Scientist: The target is a CheW-like domain-containing protein: MSMMTAAAAAFESTDSQAIRIVTFLVEGRQFGVDVGLVREIKGWQATTPLPNTASYVLGVLNLRGTVITVFDFRQRLGLGPSPISRSSVILVLDLGRQPVGLLVDAVSDIVDIPRSDLRPPPEMLGVEEALHGIAVRGDKVIALPDLGMLVGGGVQTAELVPTQH

The starting binder is a nanobody: EVQLVESGGGLVKPGGSLRLSCAASGFTFRIYVMAWFRQAPGKEREFVSAIRPYGFTYYARSVKGRFTISRDNAKNSLYLQMNSLRAEDTAVYYCAAMSENVRSFSPSLFDYWGQGTLVTVSS

Where do they meet?

Colleague: Numbering each chain sequentially, the binder's CDR1 lies against target D34, G36, L37 and L95. CDR2 covers target I19, H132, L144 and the L118 to P120 loop, while CDR3 reaches target L131 and H132. All structures and outcomes here are computational predictions, and real binding may differ.

Scientist: What does Y54G+N101D do to the starting design?

Colleague: It is predicted to bind far more weakly. In the parent, the best design so far, Y54 in CDR2 rests against target I19, D34, H132 and L144 and hydrogen-bonds to the D34 backbone. N101 in CDR3 bonds to the target's L131 backbone. Glycine removes the ring and aspartate adds a charge. Either could matter, and the variant has no reliable pose.

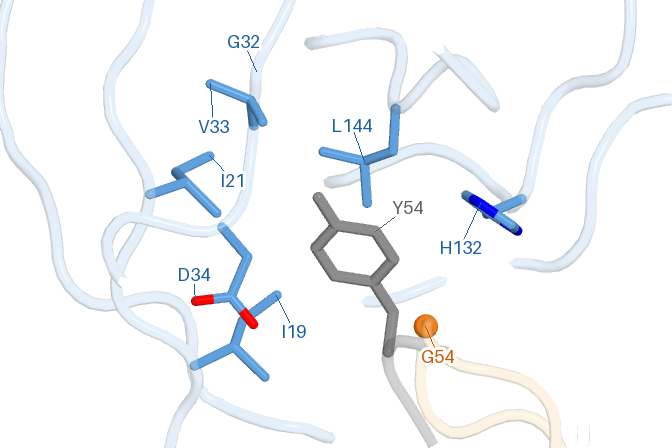
Y54G laid onto the parent's pose near target I19, D34, H132 and L144, with old side chains gray, new ones orange and target residues blue. In every panel, a dashed line is a polar contact in that particular model; the description keeps to bonds found in a majority of the models.

Scientist: And I31T+E100R?

Colleague: That ranks higher and becomes the parent. In CDR1, the smaller, more polar T31 keeps target L37 but lets go of L95. Binder position 100 has no stable contact with either charge, while binder R103 gains a hydrogen bond to the target's P121 backbone. Neither mutation can be credited alone.

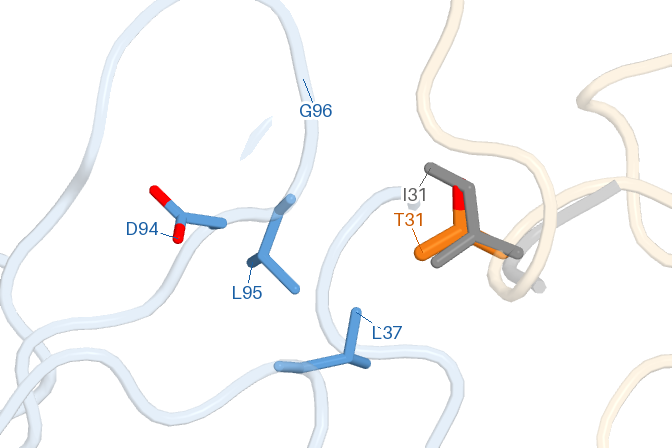
I31T beside target L37, D94, L95 and G96.

Scientist: What about T28V+Y58D?

Colleague: The pair is expected to help, and both carry forward. In CDR1, T28 hydrogen-bonds to the backbone of target G96, whereas valine, lacking a hydroxyl, simply leans on it. Position 58 in CDR2 makes no lasting contact either way. The binder shifts and loses its R103 bond to target P121, so the contacts don't explain the gain.

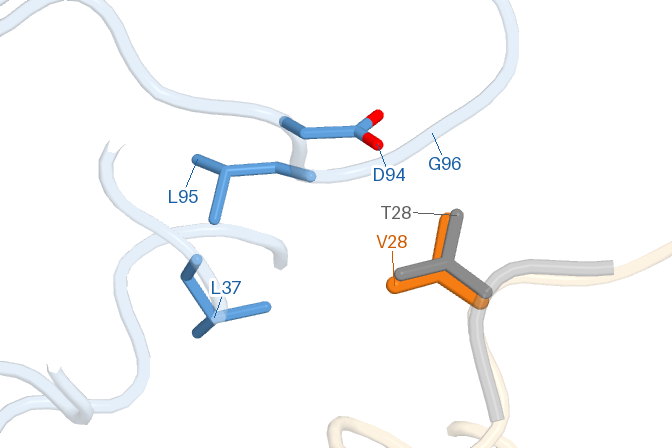
T28V near target L37, D94, L95 and G96.

Scientist: How does R30M+S99L fare on that parent?

Colleague: It is computed to be strongly unfavorable. Binder R30 lies along target D34, G36 and L37 and forms a salt bridge with D34. Methionine keeps the packing but cannot pair with the acid, a plausible cost. L99 in CDR3 only grazes target L95, the pose moves, and binder N101 loses its bond to target L131.

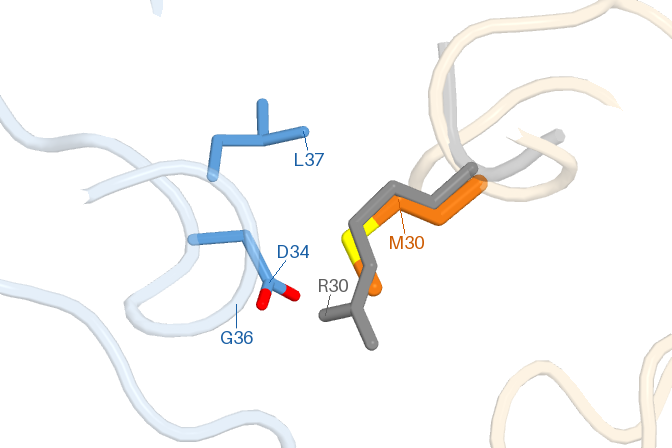
R30M beside target D34, G36 and L37.

Scientist: Suppose the round is V28T+R30M+S99L.

Colleague: That also ranks far below the parent. Binder T28 hydrogen-bonds to target D94 and the G96 backbone, and L99 brushes target L95 and G148 in a shifted pose. These additions apparently cannot offset the other changes, including the missing salt bridge to D34.

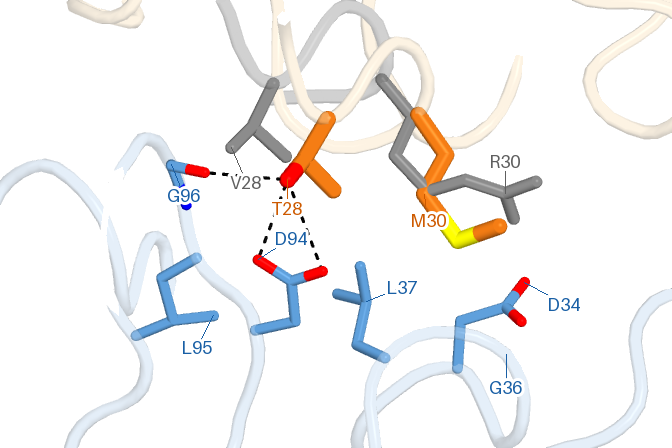
V28T and R30M with target D34, G36, L37, D94 and G96.

Scientist: What happens with R30M+M98L?

Colleague: Predicted binding is weaker. Position 98 in CDR3 has no regular target partner before or after. The pose shifts, and M30 again keeps its neighbors without the salt bridge. Since this decline occurs without S99L, suspicion falls on the lost charge.

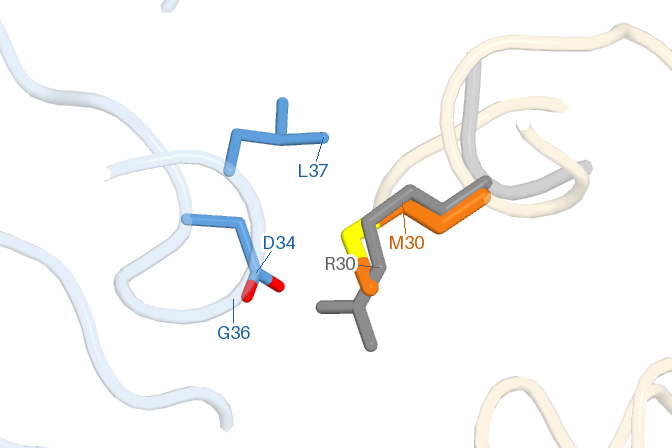
R30M against target D34, G36 and L37.

Scientist: And V28T+R30M+V102H?

Colleague: It is expected to hurt. T28 regains its bond to the target's G96 backbone, H102 in CDR3 skims target E129, and the binder's Y54 backbone bonds to target R115. Yet M30 still offers target D34 no countercharge, which may outweigh all that.

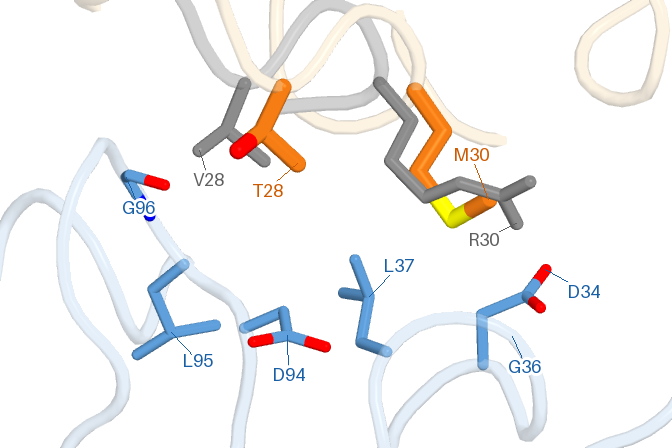
R30M and V28T among target D34, L37, D94 and G96.

Scientist: Where does V28K+T31F+Y54W land?

Colleague: Far lower in the ranking. The parent has V28 on target G96, T31 on target L37, and Y54 among target I19, H132 and L144. Every replacement is larger, so crowding is possible, but the variant can't be placed well enough to tell.

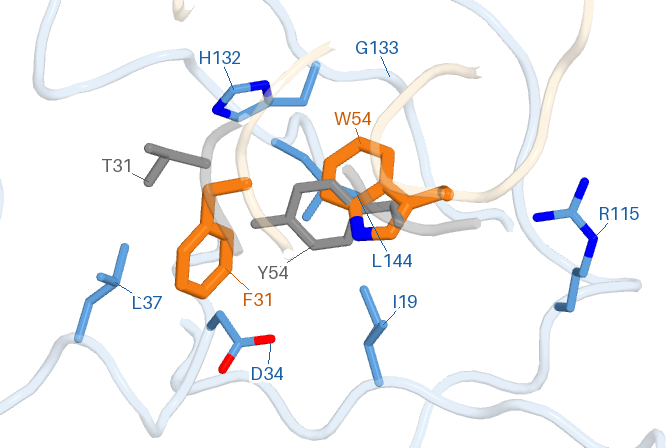
Y54W and T31F with target I19, D34, L37, H132 and L144.

Scientist: What of P53D+G55E+F56G, all in CDR2?

Colleague: Much weaker binding is predicted. In the parent, P53 touches target H132, the G55 backbone bonds to target R115, and F56 covers target L118, R119, P120 and G133. No dependable pose emerges afterward. Removing a ring and adding acids probably suits this largely nonpolar packing poorly, and may reshape the loop.

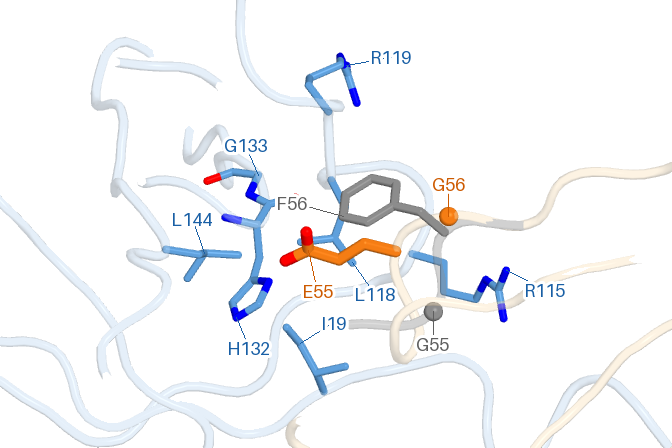
F56G and G55E laid onto the parent's pose near target R115, L118, R119 and H132.

Scientist: How about just R30M+V102H?

Colleague: It ranks lower. Binder H102 makes only glancing contact with target E129, where valine has none, and M30 loses the bridge to target D34. R30M never appears alone, but it fares poorly with each set of partners, suggesting that packing cannot replace arginine's charge.

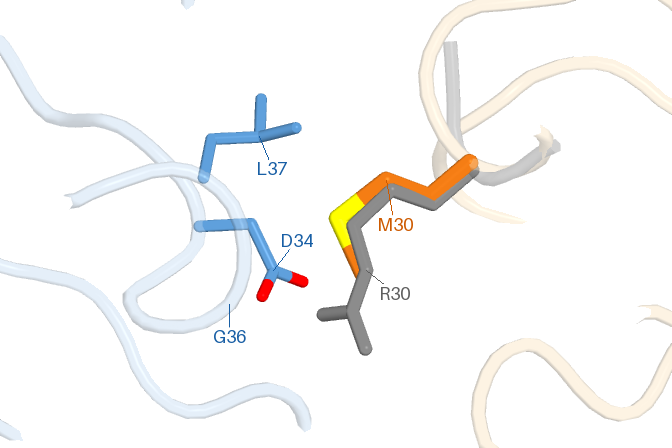
R30M next to target D34, G36 and L37.

Scientist: And S99L+V102H?

Colleague: That is computed to be unfavorable, so the parent stays. Neither original CDR3 residue holds the target steadily. Afterward the pose shifts, L99 just reaches target G96, and H102 has no consistent partner. Leucine may gain too little burial here, though the contacts give no clear cause.

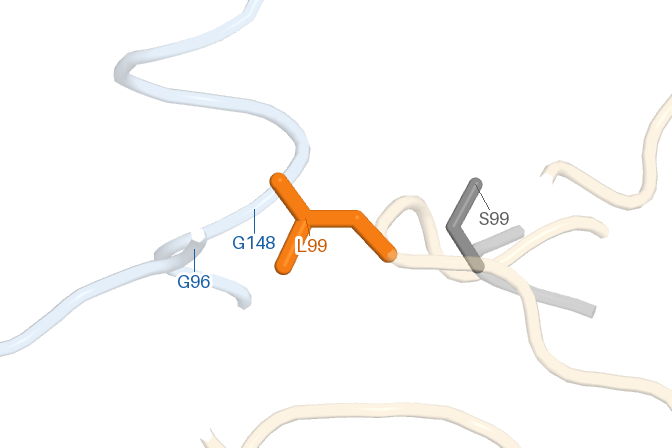
S99L with target G96 and G148.

Scientist: What does G55K+F56W give?

Colleague: It is expected to hurt badly. K55 keeps the backbone bond to target R115 and adds a bond to the target's S16 backbone. W56 still covers target L118 to P120, leaves G133, and bonds to the H132 backbone. Those contacts don't account for the drop. Perhaps the loop needs glycine's flexibility, or tryptophan is too bulky.

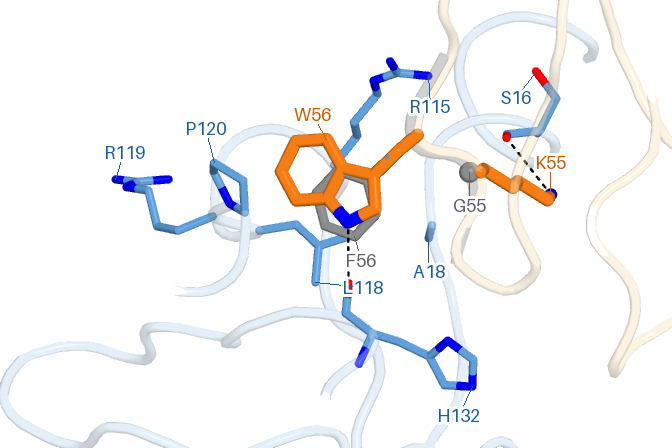
F56W and G55K near target S16, R115, L118, P120 and H132.

Scientist: What about F56T+S99Y+R103K?

Colleague: This ranks far lower. The parent's F56 lies on the target's L118 loop, its R103 in CDR3 forms a salt bridge with target E123, and S99 has no settled contact. Threonine offers less surface, tyrosine adds bulk, and lysine keeps the charge with different geometry. With the variant's pose uncertain, their effects can't be separated.

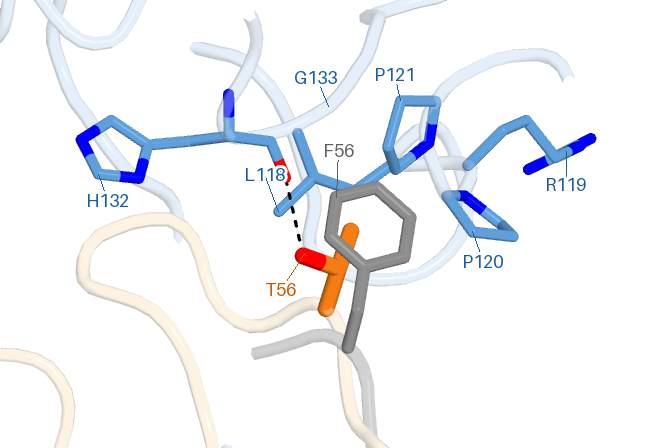
F56T beside target L118, R119, P120 and G133.

Scientist: And F56I+R103N?

Colleague: The pair is predicted to bind much more weakly, again without a trustworthy pose. Isoleucine is hydrophobic but lacks the flat ring that meets the target's L118 loop, and neutral asparagine cannot form the salt bridge to target E123. Either loss could contribute.

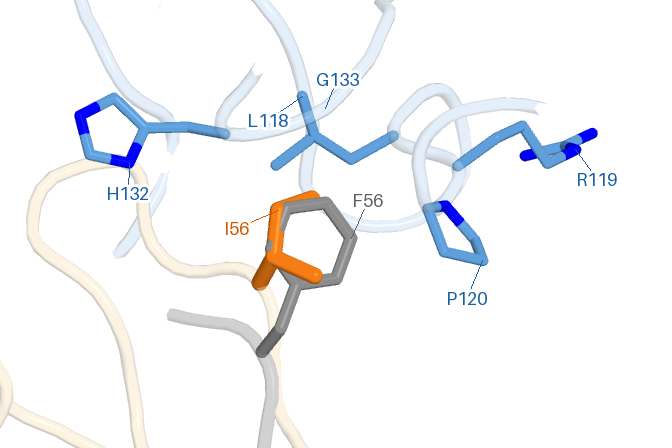
F56I near target L118, R119, P120, H132 and G133.

Scientist: How does V28T+T31I+M98L do?

Colleague: It is computed to be very unfavorable. T28 bonds to the target's G96 backbone, I31 touches target L95 as well as L37, and L98 finds no firm partner. The backbone bond to target R115 passes from binder G55 to Y54, while binder N101 trades packing against target H132 for a backbone bond to D146. Nothing there clearly explains so large a fall.

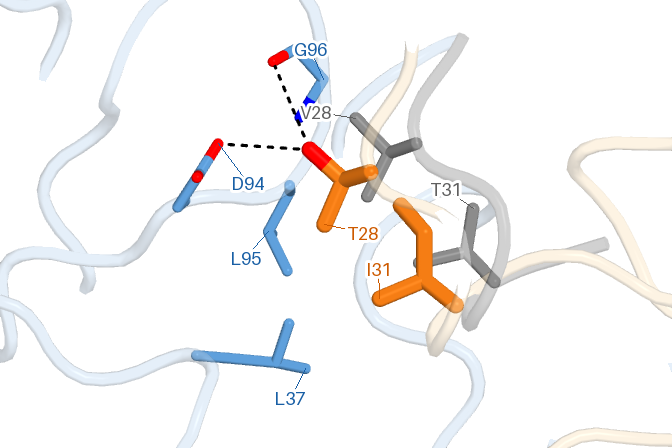
V28T and T31I with target L37, D94, L95 and G96.

Scientist: What comes of T31Y+S99H+R103F?

Colleague: Weaker binding is expected. In a shifted pose, Y31 reaches beyond target L37 to L95 and G148, hydrogen-bonding to D146 and the G148 backbone, while H99 grazes target L95. But F103 gives up the salt bridge to target E123 and holds nothing instead, which may cost more than the tyrosine adds.

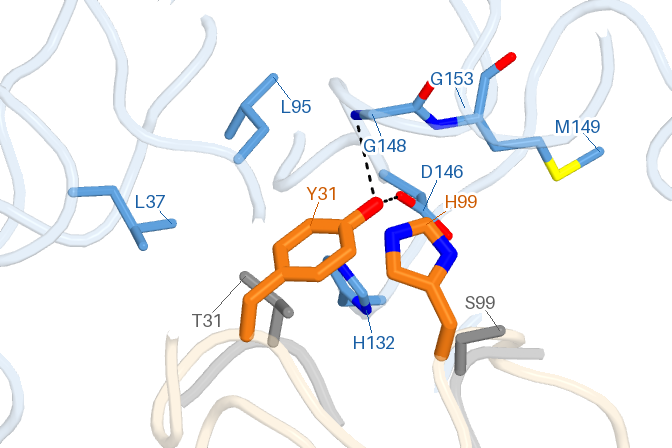
T31Y and S99H among target L37, L95, D146 and G148.

Scientist: And V28T+S99L+V102H?

Colleague: It is predicted to bind more tightly and becomes the parent. T28 sits against target D94 and hydrogen-bonds to the G96 backbone through both side chain and backbone. The pose shifts, and L99 settles onto target G148 and V151, though H102 has no steady partner. Binder V2, T31 and Y32 pick up target R97, L95 and G96 respectively, while F56 leaves target G133.

S99L+V102H alone ranks lower, so V28T makes the difference in this background. Its hydroxyl may secure a pose where leucine finds nonpolar surface. It brings no such rescue to the variants carrying R30M.

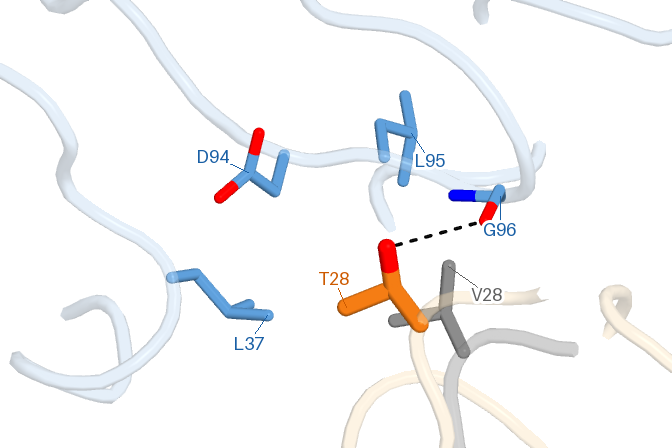
V28T beside target L37, D94, L95 and G96.

Scientist: Which design is best overall?

Colleague: That one, which is predicted to bind far more tightly than the start and has a confidently modelled interface. It carries I31T+Y58D+S99L+E100R+V102H, with position 28 back to threonine.

Its sequence is: EVQLVESGGGLVKPGGSLRLSCAASGFTFRTYVMAWFRQAPGKEREFVSAIRPYGFTDYARSVKGRFTISRDNAKNSLYLQMNSLRAEDTAVYYCAAMLRNHRSFSPSLFDYWGQGTLVTVSS

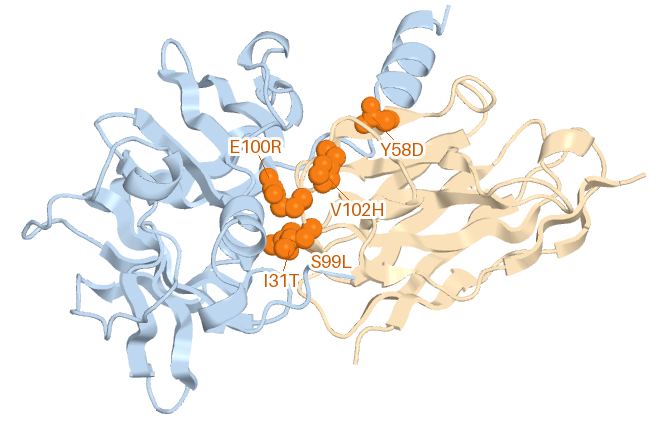
The final complex, with the target pale blue, the binder pale orange and side chains that differ from the start as orange spheres.

Scientist: So what does this target want from a binder?

Colleague: The predictions favor positive side chains facing its acids: binder R30 at target D34 and, in the final pose, R100 at target D146 and R103 at target E123 and E129. They favor an aromatic CDR2, with Y54 against target I19, H132 and L144, F56 on the target's L118 loop, and glycine between them. Small polar residues supply hydrogen bonds, T28 to the backbone of target G96 and N101 to that of target L131. Hydrophobic L99 suits target G148 and V151, but is favored only alongside T28, R30 and H102.

They argue against neutralizing binder R30 or R103, and against shrinking or enlarging the CDR2 rings, though those mutations always come with others. Extra contacts alone don't ensure tighter predicted binding, so each mutation is best judged together with its partners.